Shaping a nanobody against a sugar transporter subunit

The target was subunit IIB of a PTS sugar transporter from Lactobacillales: MIKIRLICAMGMSTSMVVQKMREAADQLGLKADIAAQSETAFEEQGETVDLLLLGPQIGHLLAPLQERYRDAGFPIAVIDLMDYGMLNGEKILKDGLALIEEAK

The starting design was a 121-residue nanobody with no well-defined position on that target: QVQLVESGGGLVQAGGSLRLSCAASGFTGSIEYAWWYRQAPGKEREWVAAIDVAKGETWYADSVKGRFTISRDNAKNTVYLQMNSLKPEDTAVYYCNVAVRIGEGIYDFYWGQGTQVTVSA

Folding the sequences together gives this model.
């Protein structure tokens, strides 16, 4: 089960992106746990993930989060602005899977 | 204070045309990216069209390709959606979403309040 978490500043677009990513995972036959949450909720969970994605609105958090989680072993990336706006969950998921593979 | 107002909706017979406008005011930047979405009653909001203003590139959902055209007025912060050959299935509230750059790789996103399009058989 691949675990992916999205942190974004605004709710409605994020939920639509998550749904499209889940649909893409289903079409690929991939078992994935994909969800959005606040930065605070992510920190409080304390669970490890395979990938952390940031919405384009909070791209400035990339470097601080990479430093905070530098020993955690999972990649952190900012979702491409156009993919996010187009709700292109398939591309976001596939790009994310490539990052997970590269981090091995 | 930034405001984004959609207009141009209304009632039209199948086969007709409408042009939606999404006008931005109250900010000093220019729209770099824009999207149109729609939401029919009881359904989830779906993406319809997108534009990268700087590159002049556009994209469309398969359901509207060839019938809808997204564009921008170079002199104004206004984005348009030209809707031709309308079908009853196009009935929805249409929303505009725009991205305005506020820093290096950082954007603010603004949503309009929606404009109703109703296509009668």
């Amino acid at each position: 089960m691949i675990k992916i978490r999205l942190i974004c500043a605004m709710g409605m677009s994020t939920s639509m992106v998550v749904q499209k990513m889940r649909e893409a995972a289903d079409q690929l036959g991939l078992k994935a746990d994909i969800a959005a949450q606040s930065e605070t909720a992510f920190e409080e969970q304390g669970e490890t993930v395979d990938l952390l994605l940031l919405g384009p609105q909070i791209g400035h958090l990339l470097a601080p989060l990479q430093e905070r989680y530098r020993d955690a072993g999972f990649p952190i990336a900012v979702i491409d602005l156009m993919d996010y706006g187009m709700l292109n969950g398939e591309k976001i998921l596939k790009d994310g899977l490539a990052l997970i593979e590269e981090a091995k | 204070q930034v405001q984004l107002v959609e207009s141009g909706g209304g009632l039209v017979q199948a086969g007709g045309s409408l042009r939606l406008s999404c006008a931005a005011s109250g900010f000093t930047g220019s729209i770099e990216y824009a999207w149109w979405y729609r939401q029919a009653p009881g359904k989830e909001r779906e993406w319809v069209a997108a534009i990268d203003v700087a590159k002049g590139e556009t994209w469309y959902a398969d359901s509207v390709k060839g019938r809808f055209t997204i564009s921008r007025d170079n002199a104004k912060n206004t984005v348009y959606l030209q809707m031709n050959s309308l079908k009853p299935e196009d009935t929805a509230v249409y929303y505009c979403n725009v991205a305005v750059r506020i820093g290096e790789g950082i954007y603010d996103f603004y949503w309009g309040q929606g404009t109703q399009v109703t296509v009668s058989a």

Nothing was measured, and all structures and outcomes here were computed predictions. Residues are numbered sequentially along each chain, not by an antibody scheme. Every mutation was on the binder, and each variant was made from the working design, meaning the best so far.

1. The first variant changed W to T at position 35 in CDR1 and D to V at position 52 in CDR2, neither of which had reliable contacts. Predicted binding held steady. The nanobody still had no settled position, and the starting design was retained.

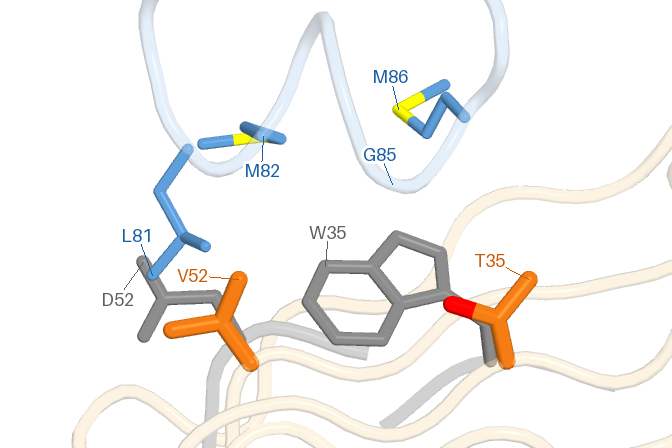
W to T at position 35 and D to V at position 52, with old side chains gray, new ones orange and target L81, M82, G85 and M86 blue. Dashes in these pictures mark polar contacts in a single prediction; the discussion ignores those that don't recur across predictions.

2. This variant changed W to F at position 59 in CDR2 and Y to W at position 107 in CDR3, both previously without assignable contacts. Predicted affinity increased, and this became the working design. A defined complex emerged, with F59 against target M82 and M86, and W107 against target L81. One or both rings probably fitted this hydrophobic helical patch better.

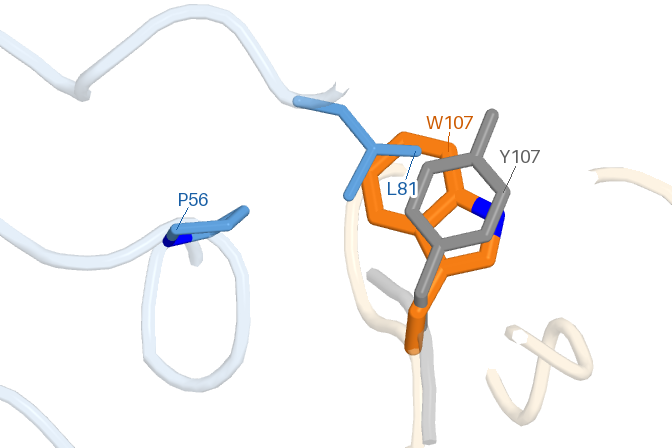
Y to W at position 107, with target P56 and L81.

3. Next came F to V at position 59 and F to T at position 109 in CDR3. F59 had rested on target M82 and M86, and F109 on target P56, Q57 and L81. The pair left the modelled hold looser. V59 only grazed M86, while T109 kept just Q57, adding a hydrogen bond to it. Binder A50 gained contact with M82, apparently too little to replace the rings.

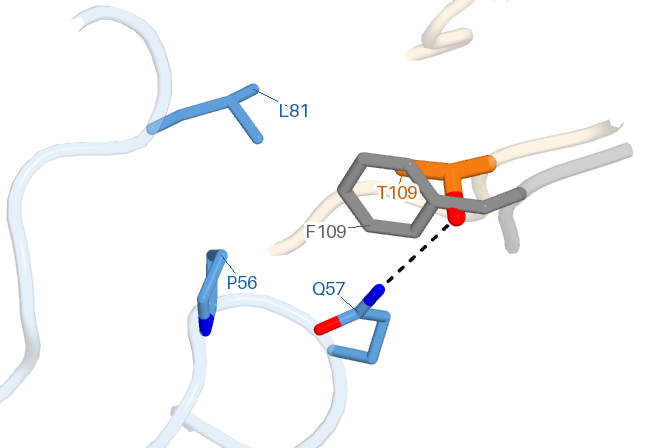
F to T at position 109, with target P56, Q57 and L81.

4. In CDR1, Y to F at position 33 accompanied W to N at position 35. Both old rings had touched target L81 and M82, with W35 also reaching G85 and M86. The predicted association was weaker, and the binder lost its defined placement. Replacing a broad indole with a small amide was the likelier cause, though it was not tested alone.

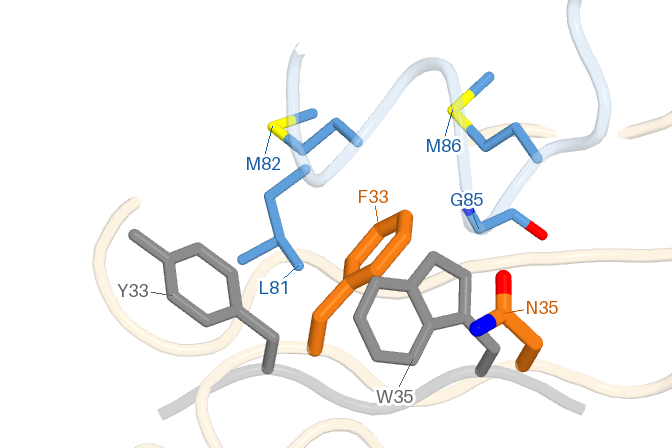
Y to F at position 33 and W to N at position 35, with target L81, M82, G85 and M86.

5. The mutations were I to Y at position 106, a CDR3 contact for target H60, and F to N at position 109, which had covered target P56, Q57 and L81. The computed effect was a looser hold. No reliable arrangement remained, perhaps because asparagine could not supply the ring's nonpolar surface.

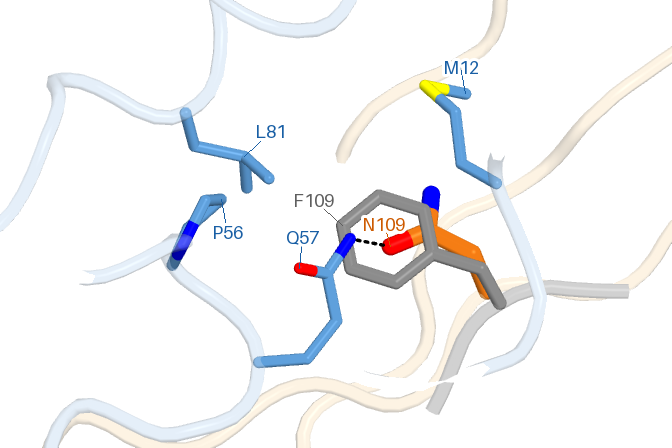
F to N at position 109, with target M12, P56, Q57 and L81.

6. W to L at position 35 and F to L at position 59 replaced two rings that shared target M82 and M86. Predicted binding deteriorated sharply, leaving no settled complex. Leucine is hydrophobic too, so size and flatness probably mattered; aromatic faces often pair well with methionine sulfur.

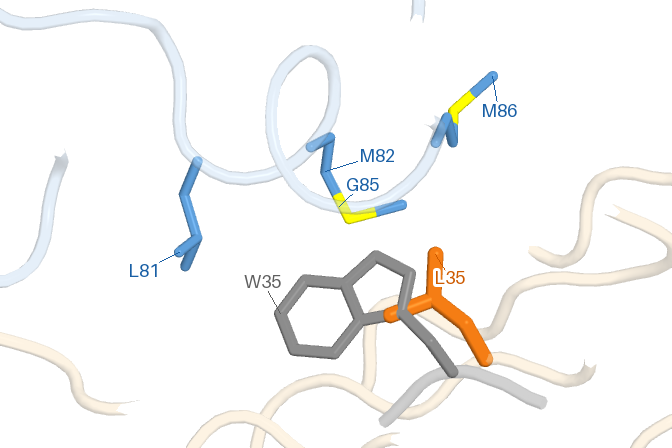
W to L at position 35, with target L81, M82, G85 and M86.

7. Y to W at position 33 came with W to Y at position 107. Both old residues had touched target L81, and Y33 also M82. Predicted affinity fell steeply, and the placement became uncertain. A bulkier residue 33 may have crowded the helix, or restoring Y107 may have undone part of the earlier gain.

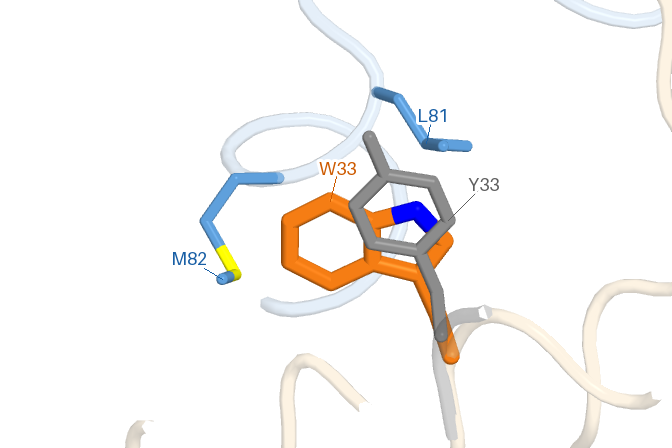
Y to W at position 33, with target L81 and M82.

8. This variant changed Y to K at position 33, beside target L81 and M82, and G to V at position 105 in CDR3, which had brushed target P56 and G59. The modelled hold stayed about as it was, and neither mutation was kept. K33 preserved both contacts, plausibly through its hydrocarbon stem, while V105 only skimmed target P56, G59 and H60.

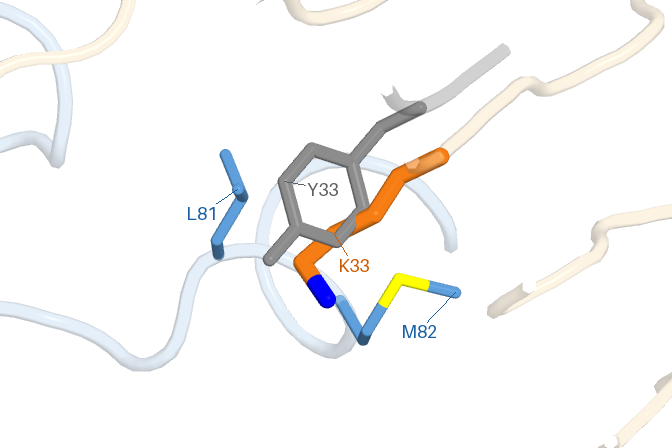
Y to K at position 33, with target L81 and M82.

9. Y to E at position 33 and W to R at position 107 put charges where both rings had met target L81, and Y33 also M82. The predicted association was about as strong as in the working design, which stayed unchanged. E33 and R107 kept those contacts, suggesting that neither site strictly needed a ring.

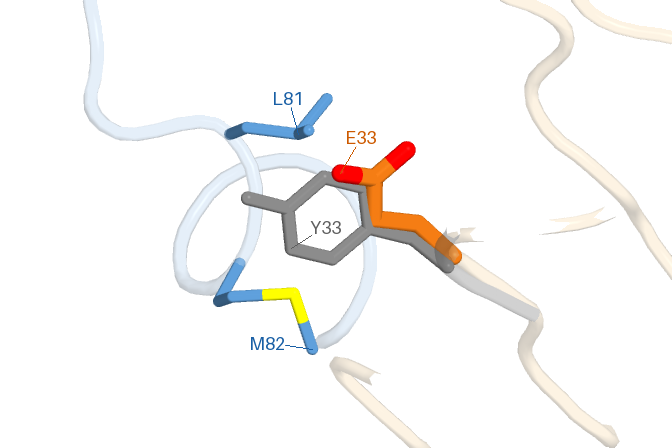
Y to E at position 33, with target L81 and M82.

10. The mutations were A to S at position 50, a CDR2 contact for target M86, and F to S at position 109, over target P56, Q57 and L81. The computed hold was far looser, with no dependable placement. Hydroxyls probably suited these largely nonpolar sites poorly, especially where a whole ring was lost.

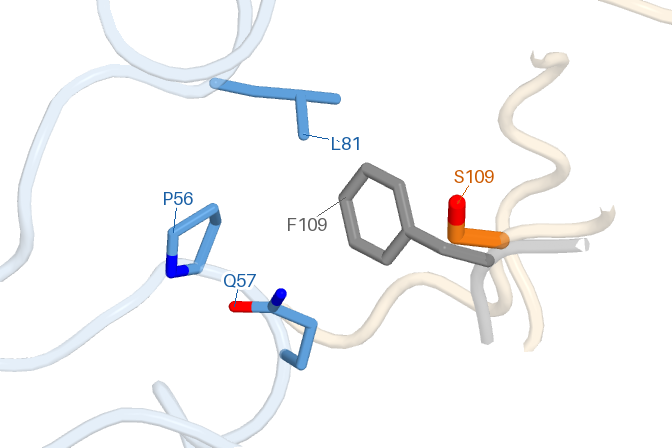
F to S at position 109, with target P56, Q57 and L81.

11. D to Y at position 52 accompanied F to W at position 59. Both old residues had touched target M82, and F59 also M86. Predicted binding deteriorated, and the complex lost definition. Larger side chains may have crowded M82; the unsettled starting design had also carried W59.

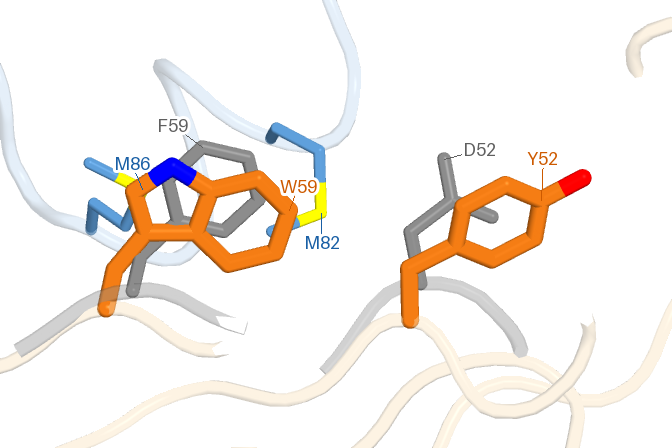
D to Y at position 52 and F to W at position 59, with target M82 and M86.

12. This variant changed Y to N at position 33, against target L81 and M82, and D to V at position 52, against M82. Predicted affinity decreased. Both new residues reached M82, but N33 missed L81, perhaps being too short. A new contact between binder W111 and target M16 apparently did not compensate.

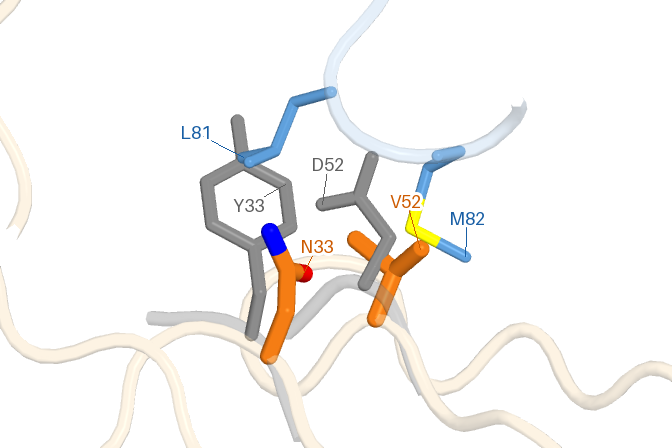
Y to N at position 33 and D to V at position 52, with target L81 and M82.

13. A to Y at position 50 and F to I at position 59 altered two contacts with target M86, the latter also with M82. They left the modelled hold much looser and the binder without a clear position. Tyrosine may have overfilled a space suited to alanine, while isoleucine lacked the ring's flat face.

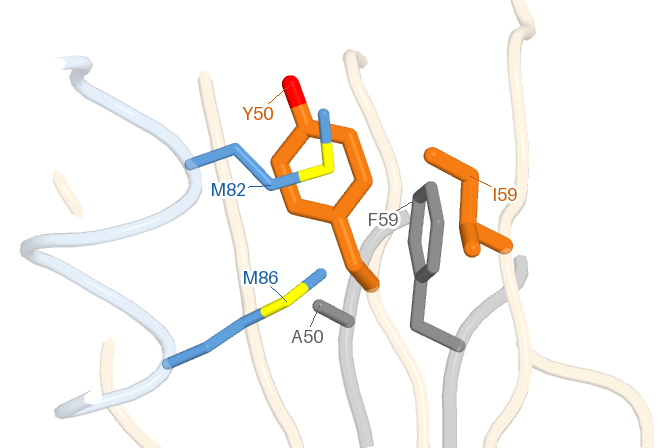
A to Y at position 50 and F to I at position 59, with target M82 and M86.

14. F to Y at position 59, on target M82 and M86, came with F to V at position 109, on target P56, Q57 and L81. The predicted association was weaker. Y59 retained both methionines, whereas V109 reached only Q57, pointing to the shortened residue 109 as the likelier cause.

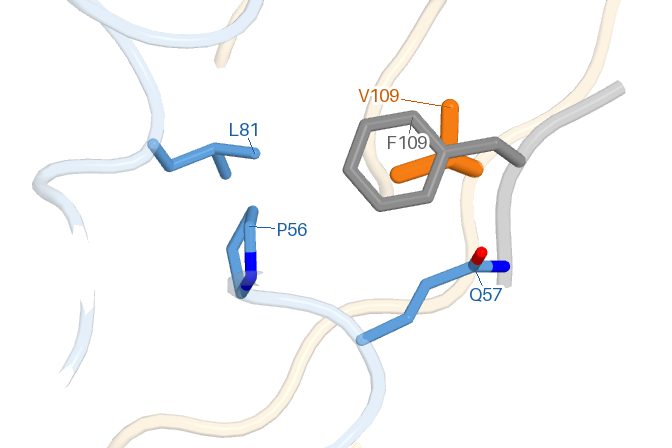
F to V at position 109, with target P56, Q57 and L81.

15. The mutations were G to H at position 105, which had grazed target P56 and G59, and I to E at position 106, which had leaned on target H60. The computed hold was neither clearly tighter nor looser, and neither was kept. H105 brushed all three residues, and E106 hydrogen-bonded to H60, perhaps only repaying the cost of shedding water.

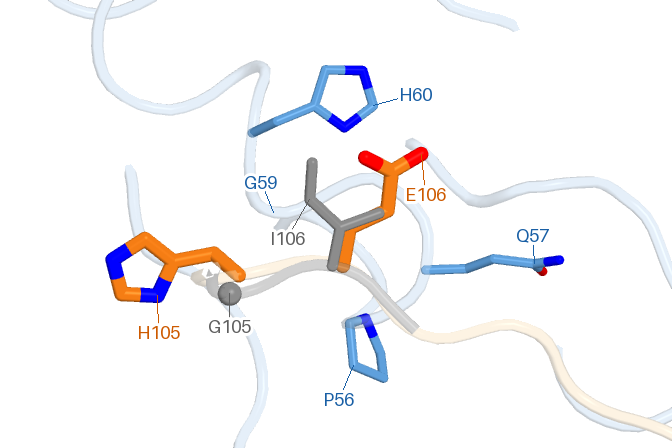
G to H at position 105 and I to E at position 106, with target P56, Q57, G59 and H60.

16. V to A at position 53 in CDR2 and I to R at position 102 in CDR3 changed residues without persistent target contacts. Predicted binding improved, and this became the working design. Neither new residue consistently touched the target, although binder F109 now reached target Y84. The contacts offered no direct explanation.

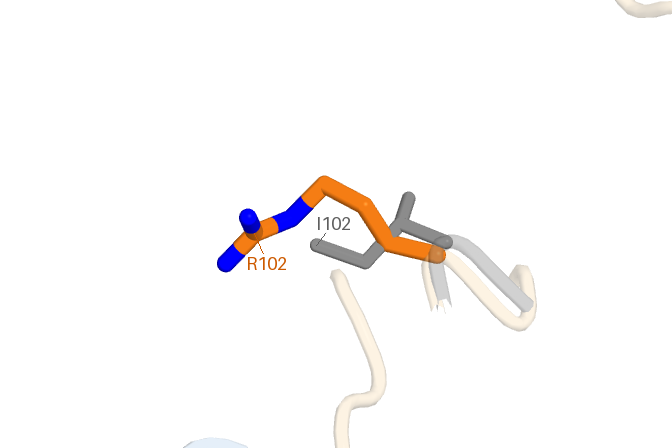
I to R at position 102, with no target residue close enough to draw.

17. Within CDR3, N to Q at position 97 accompanied I to S at position 106. N97 had no lasting target contact, while I106 had rested on target H60. Predicted affinity increased greatly, and both mutations entered the working design. Q97 grazed target S13. S106 hydrogen-bonded to the backbone of target G59 and H60 and to the H60 side chain, and binder E104 gained a backbone-to-backbone hydrogen bond with H60. Serine's small size plausibly let the loop settle closer, though its effect was not isolated.

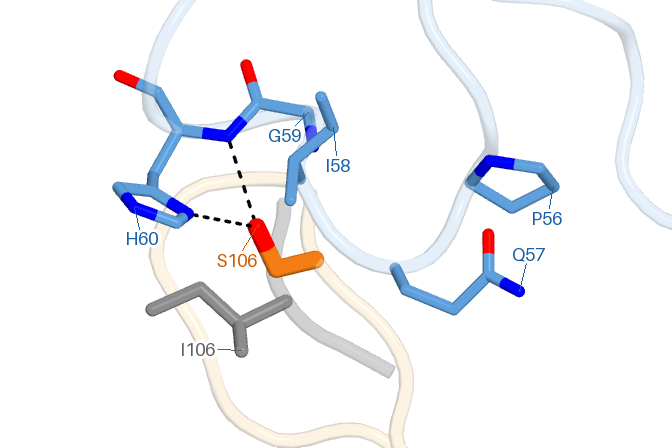
I to S at position 106, with target P56, Q57, I58, G59 and H60.

18. Y to R at position 33 and D to G at position 52 replaced two contacts with target M82, the former also with L81. They left the modelled hold far looser. R33 kept both partners, but G52 scarcely reached M82. Since position 33 had accepted other charged residues, the missing side chain or added flexibility at 52 seemed the likelier cause.

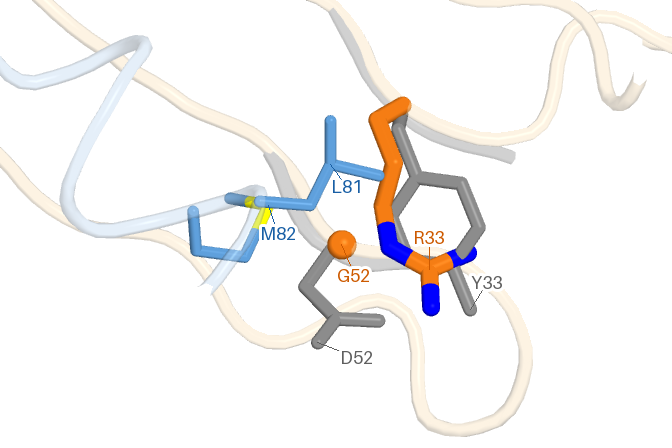
Y to R at position 33 and D to G at position 52, with target L81 and M82.

The best design was variant 17, which carried A53, F59, Q97, R102, S106 and W107 and was predicted to bind far better than the start: QVQLVESGGGLVQAGGSLRLSCAASGFTGSIEYAWWYRQAPGKEREWVAAIDAAKGETFYADSVKGRFTISRDNAKNTVYLQMNSLKPEDTAVYYCQVAVRRGEGSWDFYWGQGTQVTVSA

In its well-defined modelled interface, binder R102 hydrogen-bonded to the backbone of target Q57, and binder W107 paired backbones with target P56. The framework also contributed: Y37 hydrogen-bonded to the target G85 backbone and touched L87, W47 lay against target M86 and L87, and R45 met target M12.

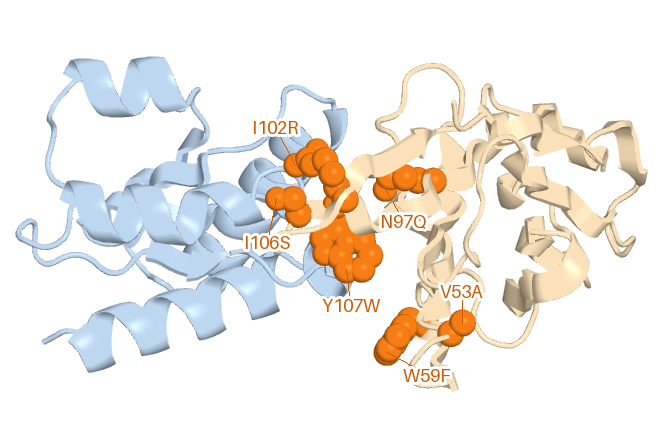
The final complex, with the target pale blue, the binder pale orange and side chains differing from the start as orange spheres.

Overall, the predictions favored aromatic cover for the target's hydrophobic patch from L81 to L87, using binder W35, W47 and F59, with F109 bridging to target P56 and Q57. Beside target G59 and H60, they favored a small hydrogen-bonding residue at binder position 106, alongside Q97 and R102 elsewhere in CDR3. Binder positions 33 and 107 tolerated some long charged side chains that still reached target L81. Although paired mutations left individual effects uncertain, the predictions argued against removing the rings at 35, 59 or 109, enlarging A50 or F59, or replacing D52.